The starting design is a 90-residue minibinder against a conserved protein from Tepidicaulis.

Starting design: EAERFRPLAGTPEGRAEALQRVLREAARLARSDPVLEELFRQLLEAAEEFGPRVVRPISMMLASVARGLEASGRFPRLARVLRGYLEAMR

Target: MTATPTFTIFILLRAAAPWLRLTHEERRKAASAAFAPWMENHPDAKIRYFDAEAFSGRCSDILQIETNNLAAHCGLMDRLRDSDLFTVPYYELIDIIPSVEDTFRAGNLAA

Co-folded model of the target and the binder:
């Protein structure tokens, strides 16, 4: 059985002024409306959120998505395209960076 | 390389076709790196499933990959093909 690699996708976002004017509760509702339907269909996907505003001039927020199913990730991006997150907009999409976790022993043929 | 894709870039359906073509070639050129090849294979599957609506997010991932390949010097032919696609779709 050949294992499918787990990809870690970093999505770099910049909060727009309409997002910055929202209360905490309004932000929670907007995020839930955007993500919850997709999350219900993809229970194995792991999404984490990181506040980068104090650390980066490039982006204010980073989403981390672990998946071995990039079609599911692209389906998320398709749904988000029509959500308030990107139509108001609350966020600008800055970059999408695919990666794999580096393990010191995996793929090392010289070892 | 951009000239291969530019005739397709004028319509959403053409852009989706260009994406599928670059992903098929990228998977072939990446055969010596199974993880990179798998990335392109899965992106091709997504492009076939979702069509024009995923061209932009997939292209952003390809831009990130192209920058990484250009920085490392590995897979120079793949990097050129990706860059040509990205220039045509600009």
């Amino acid at each position: 059985m050949t294992a499918t690699p787990t990809f870690t996708i970093f999505i770099l976002l910049r909060a727009a002024a309409p997002w910055l004017r929202l209360t905490h509760e309004e932000r929670r509702k907007a995020a839930s409306a955007a993500f919850a339907p997709w999350m219900e269909n993809h229970p194995d996907a792991k999404i984490r959120y990181f506040d980068a505003e104090a650390f980066s001039g490039r982006c204010s927020d980073i989403l981390q998505i672990e998946t071995n199913n990039l079609a599911a990730h692209c389906g998320l991006m398709d749904r988000l395209r029509d959500s308030d997150l990107f139509t108001v907009p609350y966020y600008e999409l800055i970059d999408i960076i695919p990666s794999v976790e580096d393990t010191f022993r995996a793929g090392n043929l010289a070892a | 390389e951009a000239e291969r894709f530019r005739p397709l870039a004028g319509t959403p359906e053409g852009r989706a076709e260009a994406l599928q073509r670059v992903l098929r070639e990228a998977a072939r050129l990446a055969r010596s790196d199974p993880v990179l090849e798998e990335l392109f294979r899965q992106l091709l599957e997504a492009a076939e499933e979702f069509g024009p609506r995923v061209v932009r997010p997939i292209s952003m991932m390809l831009a990130s990959v192209a920058r990484g390949l250009e920085a490392s010097g590995r897979f120079p032919r793949l990097a050129r093909v990706l860059r040509g696609y990205l220039e045509a779709m600009r």

All structures and changes in binding described here are computational predictions that no measurement has confirmed.

The binder lays its third and fourth helices across a target helix and the neighbouring strands. From helix 3, Leu39 meets target Phe7, Leu70 and Pro98, while Ala46 faces target Ala71 and Cys74. From helix 4, Met60 and Met61 rest on the strands, Arg53 forms salt bridges with target Asp78 and Asp82, and Arg67 pairs with target Asp95. Each candidate is made from the incumbent, the best design so far, and compared with it.

## Leu39Phe

What does Leu39Phe do in helix 3? The candidate ranks higher and becomes the incumbent. Phenylalanine touches the same target residues as leucine: Phe7, Leu70 and Pro98. Its larger, flat ring probably fills this hydrophobic patch more completely.

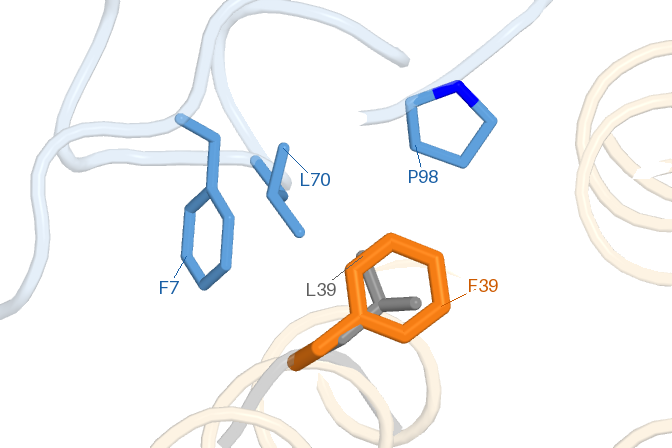
Leu39Phe beside target Phe7, Leu70 and Pro98, with the old side chain gray, the new one orange and target residues blue. Each close-up shows one of several predicted models, with close polar atoms joined by dashes; the text counts only contacts that most of the models share.

## Arg21Glu + Pro57Tyr

How does Arg21Glu + Pro57Tyr fare? It ranks higher, and both substitutions carry forward. In helix 4, proline touches only target Met77, whereas tyrosine also reaches His73, Cys74 and Ile96 and hydrogen-bonds to His73. Position 21, in helix 2, makes no lasting target contact either way, so tyrosine is the likelier cause, though it is not tested alone.

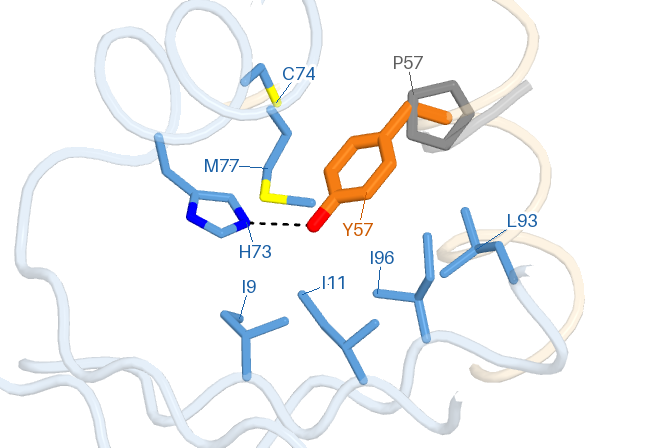
Pro57Tyr among target residues including His73, Cys74, Met77 and Ile96.

## Val65Leu

Does Val65Leu, in helix 4, make a difference? The candidate ranks about the same, so Val65 stays. Valine only grazes target Pro98 and leucine finds no steady partner, suggesting that the extra carbon has little to cover here.

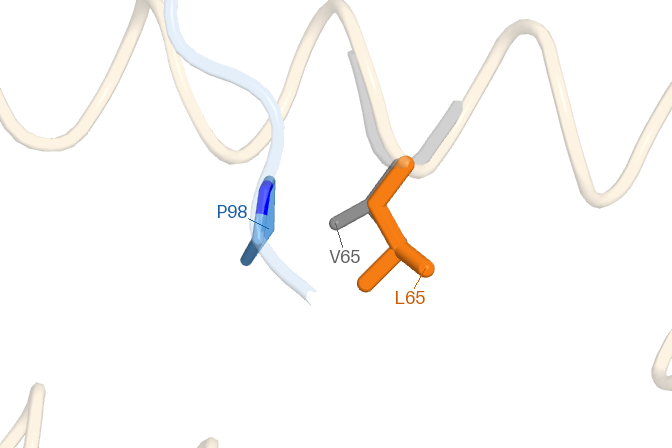
Val65Leu near target Pro98.

## Ala46Trp + Val54Ile

What follows from Ala46Trp + Val54Ile? This pair ranks far lower and is dropped. Tryptophan keeps alanine's contact with target Cys74 but loses Ala71, and isoleucine in helix 4 only brushes Cys74, where valine sits against it. Binder Gln42 also loses its hydrogen bond to the backbone of target Asn68. The bulky ring may wedge the helices apart, although either substitution could contribute.

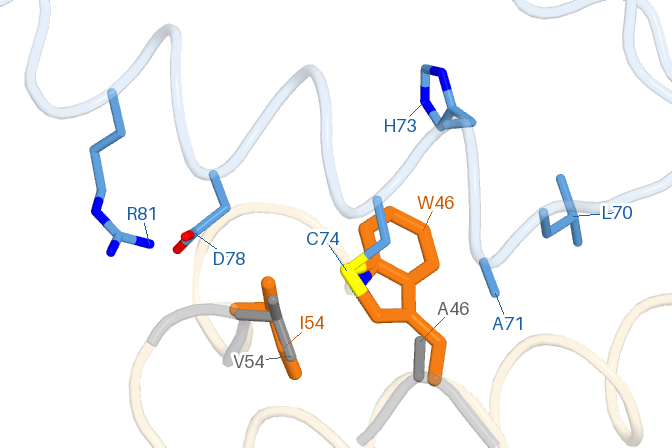
Ala46Trp + Val54Ile with target residues including Leu70, Ala71, Cys74 and Asp78.

## Ala46Val + Phe50Leu

Where does Ala46Val + Phe50Leu, both in helix 3, place the design? It ranks lower, and the incumbent stands. Valine still meets target Ala71 and Cys74, but leucine gives up phenylalanine's contact with target Gly75, and binder Ile58 comes off Cys74. Crowding by the branched valine, loss of the ring, or both could be responsible.

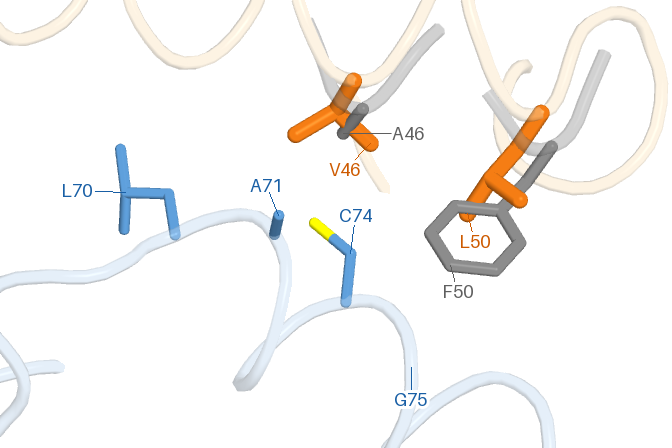
Ala46Val + Phe50Leu beside target Leu70, Ala71, Cys74 and Gly75.

## Phe50Val + Tyr57Gln

How does Phe50Val + Tyr57Gln compare? It ranks roughly level and is not kept. Valine only skims target Gly75 and Asp78. Glutamine loses target His73 and Ile96 but retains Cys74 and Met77, and it hydrogen-bonds to the Cys74 backbone. That new bond may make up for the one tyrosine supplies.

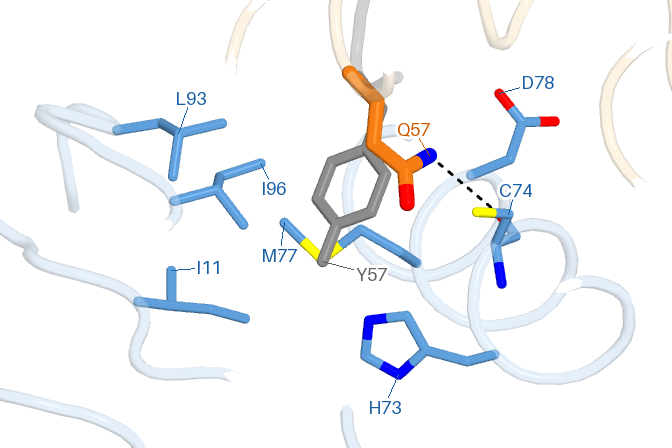
Tyr57Gln among target residues including His73, Cys74, Met77 and Ile96.

## Glu38Phe + Tyr57Phe

What happens with Glu38Phe + Tyr57Phe? The candidate ranks lower, so neither is retained. In helix 3, Phe38 adds target Thr4 and Phe7 to the existing Pro5 contact. Phe57, lacking tyrosine's hydroxyl, loses the hydrogen bond to target His73 and trades His73 and Cys74 for Arg81 and Leu93. The hydroxyl may hold the ring in place, though the pair does not isolate its effect.

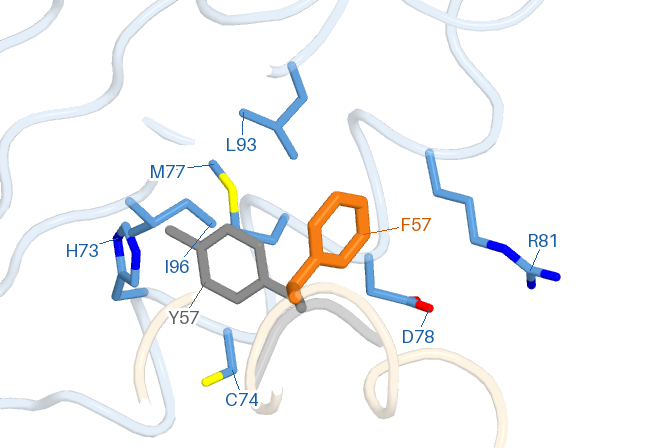
Tyr57Phe with target residues including His73, Met77, Arg81 and Leu93.

## Ala46Leu + Arg53Thr

What is the effect of Ala46Leu + Arg53Thr? The design ranks far lower and is set aside. Leucine adds a contact with target Leu70, but binder Phe50 and Ile58 come away from target Gly75 and Cys74, as they might if the larger side chain held the helices apart. In helix 4, the short, neutral threonine forfeits arginine's salt bridges to target Asp78 and Asp82. Crowding and lost charge pairing are both plausible causes.

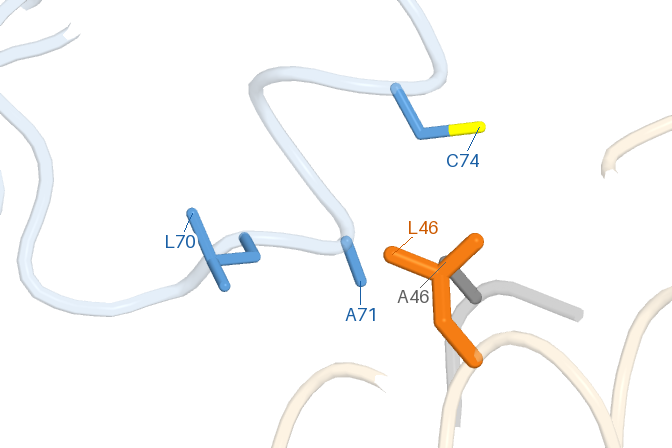
Ala46Leu beside target Leu70, Ala71 and Cys74.

## Glu38Arg

Does reversing a charge with Glu38Arg matter? The ranking hardly moves, and Glu38 remains. Both side chains lie against Pro5 in a target loop and neither forms a salt bridge, which may explain why the sign of the charge counts for little.

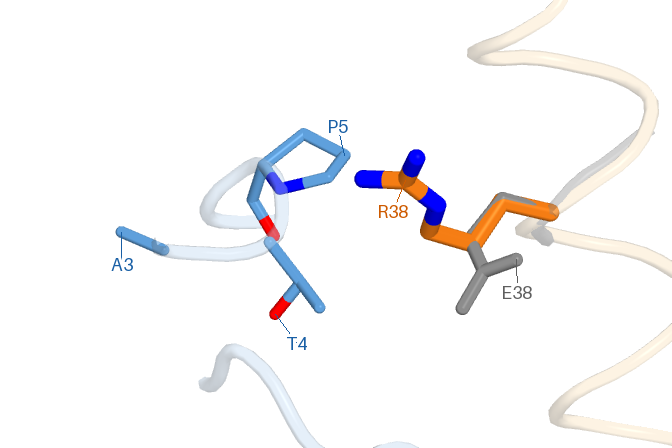
Glu38Arg next to target Ala3, Thr4 and Pro5.

## Tyr57Arg + Arg67Lys

How does the design respond to Tyr57Arg + Arg67Lys in helix 4? It ranks lower, leaving the incumbent in place. Arg57 lies along target Met77, Leu93 and Ile96 but loses Cys74 and the hydrogen bond to His73, much as phenylalanine does. Lys67 keeps a positive charge yet makes no salt bridge with target Asp95, perhaps because it is shorter than arginine. Either loss could account for the drop.

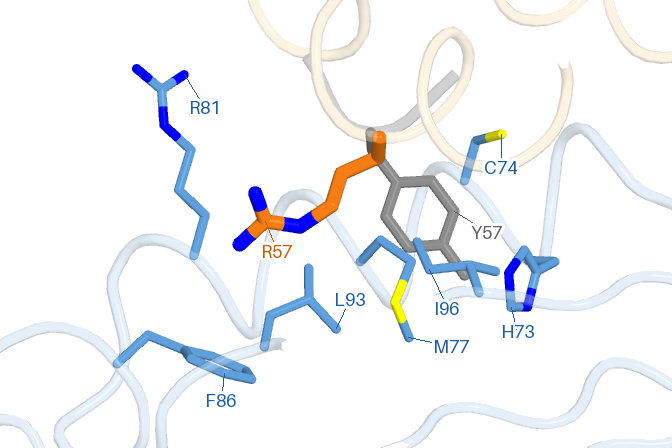
Tyr57Arg among target residues including His73, Met77, Leu93 and Ile96.

## Val54Leu + Val81Asn

What comes of Val54Leu + Val81Asn? This candidate ranks higher and takes over as the incumbent. Leucine keeps valine's contact with target Cys74 and extends to Asp78. Nearby, binder Phe50 now touches both of those residues too, while Arg53 stops resting on Asp78 but keeps its salt bridges. Binder position 81, in helix 5, has no persistent target contact before or after, so fuller packing around position 54 is the more likely explanation.

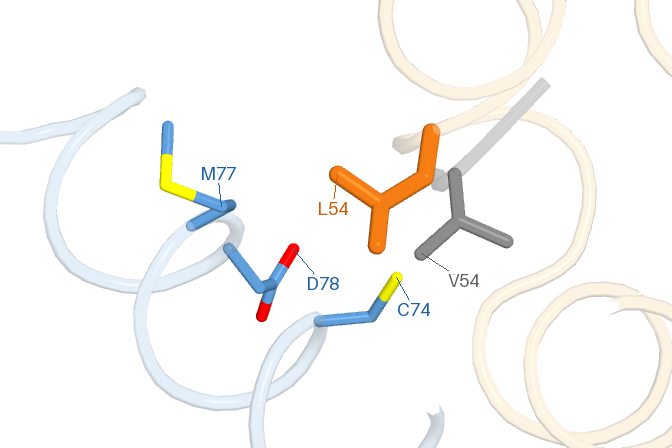
Val54Leu beside target Cys74, Met77 and Asp78.

## Ala46Leu + Leu54Gln

Where does Ala46Leu + Leu54Gln land? It ranks far lower, and both substitutions are discarded. Leu46 again reaches target Leu70, and Gln54 hydrogen-bonds to the backbone of target Cys74 while letting go of Asp78. Around them, binder Phe50 loses target Cys74 and Gly75, and binder Tyr57 loses its hydrogen bond to target His73. Every enlargement of Ala46 so far accompanies a drop, which points to a tight space, although each comes with a second substitution.

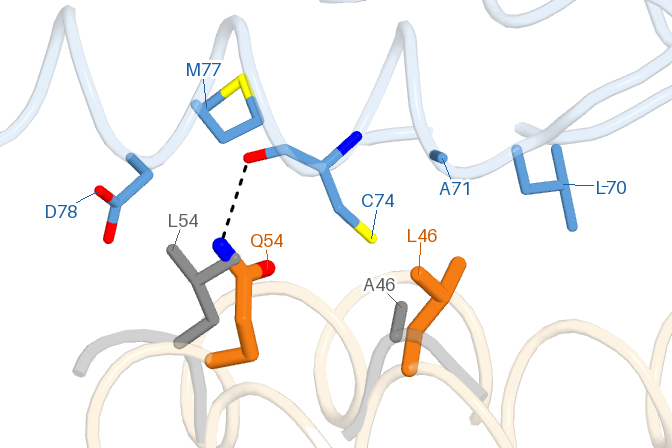
Ala46Leu + Leu54Gln with target Leu70, Ala71, Cys74, Met77 and Asp78.

## Phe39Leu + Leu54Val

What happens when Phe39Leu + Leu54Val restores two starting residues? The result ranks lower, so Phe39 and Leu54 stay. Leu39 still meets target Phe7, Leu70 and Pro98, but Val54 no longer reaches target Asp78, and binder Phe50 loses its hold on Cys74 and Asp78. This fits the idea that the larger side chains fill these two sites better, without showing how the cost divides between them.

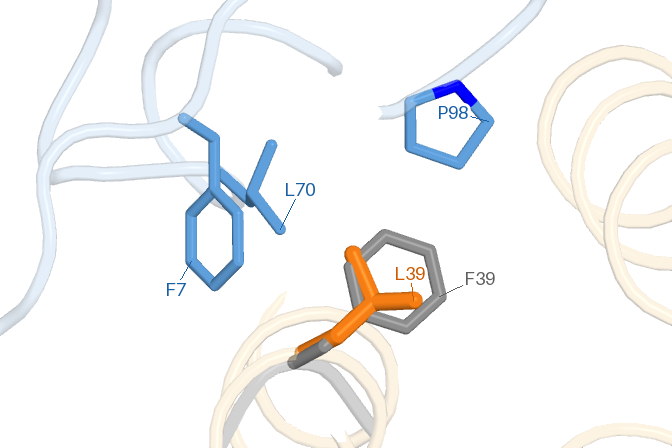
Phe39Leu beside target Phe7, Leu70 and Pro98.

## Leu43Ala

How does Leu43Ala, in helix 3, affect the design? It ranks about even with the incumbent, which keeps Leu43. Leucine rests on target Leu70, whereas alanine scarcely reaches it, and binder Ile58 loses its contact with target Cys74. Binder Phe39 and Gln42 also cover Leu70, which may make a third contact dispensable.

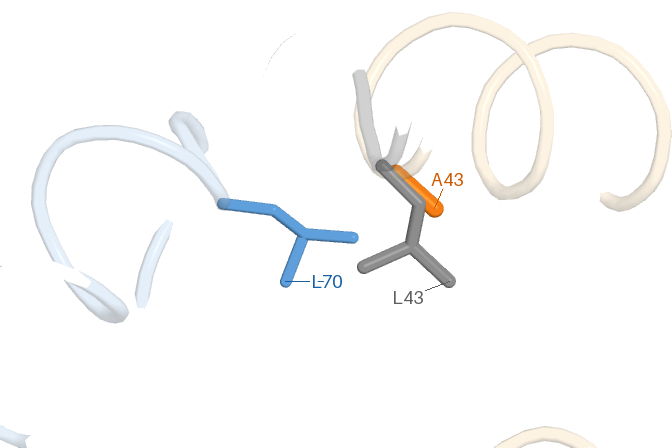
Leu43Ala near target Leu70.

## Val35Leu

What does Val35Leu bring to helix 3? The rank is essentially unchanged, and valine is retained. Valine touches Pro5 and Val100, both in target loops, while leucine touches only Pro5. The Val100 contact therefore seems to contribute little.

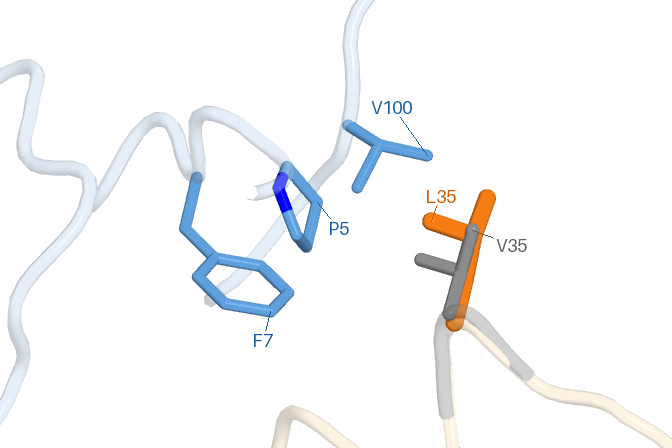
Val35Leu with target Pro5, Phe7 and Val100.

## Leu54Ile + Arg67Asp

How does Leu54Ile + Arg67Asp measure up? It ranks on a par with the incumbent and is not adopted. Isoleucine keeps target Cys74 but loses Asp78, so side-chain size at position 54 may matter more than that particular contact. Asp67 gives up the salt bridge to target Asp95, but it also removes a positive charge from beside target Arg58, and binder Ser64 gains a hydrogen bond to Asp95. These gains and losses may roughly cancel.

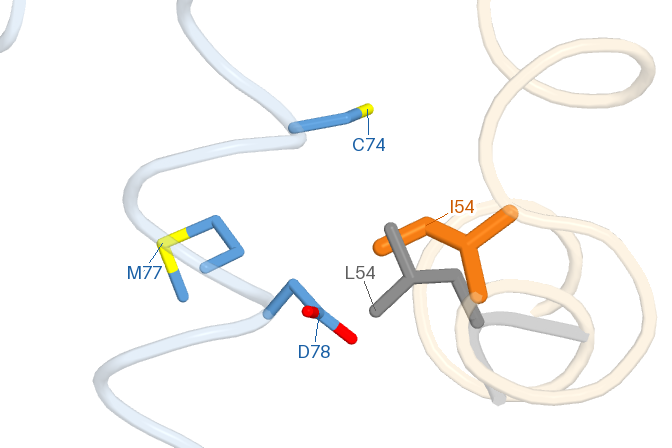
Leu54Ile beside target Cys74, Met77 and Asp78.

## The overall best design

The best design is the incumbent produced by Val54Leu + Val81Asn. It carries Arg21Glu + Leu39Phe + Val54Leu + Pro57Tyr + Val81Asn, ranks far higher than the start, and has a confidently predicted interface.

Final design: EAERFRPLAGTPEGRAEALQEVLREAARLARSDPVLEEFFRQLLEAAEEFGPRLVRYISMMLASVARGLEASGRFPRLARNLRGYLEAMR

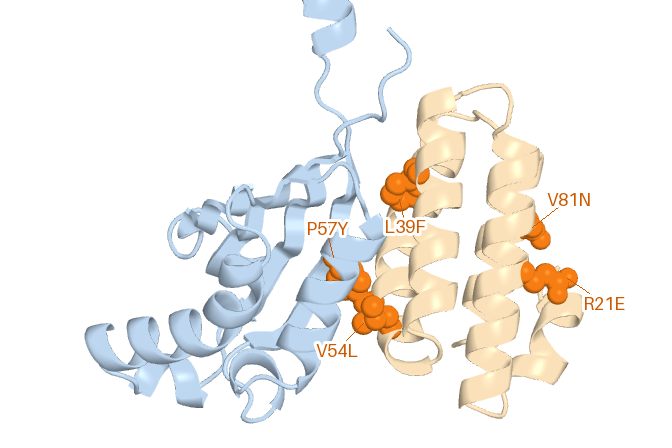
The whole final complex, with the target pale blue, the binder pale orange and the side chains that differ from the start as orange spheres.

## What this target wants from a binder

The predictions favor two helices fitted closely against the target helix around Cys74 and the strands beside it. At binder position 39 they favor phenylalanine over leucine for the hydrophobic patch of target Phe7, Leu70 and Pro98. At 54 they favor an aliphatic side chain the size of leucine. At 57 they favor one that touches target Cys74 and Met77 while making a hydrogen bond, as tyrosine does and glutamine can.

Other binder residues support this core in the model, though their individual worth is not established. Phe50 covers target Gly75, Met60 and Met61 lie on the strands, Gln42 hydrogen-bonds to the target backbone, and Arg53 pairs with target Asp78 and Asp82. Positions 35, 38, 43 and 65 each tolerate the single substitution tried there.

The predictions argue most strongly against enlarging Ala46, where even side chains that add contacts come with losses nearby. They also disfavor candidates that put phenylalanine or arginine at 57 or give up the Arg53 salt bridges, although all of these warnings rest on paired substitutions.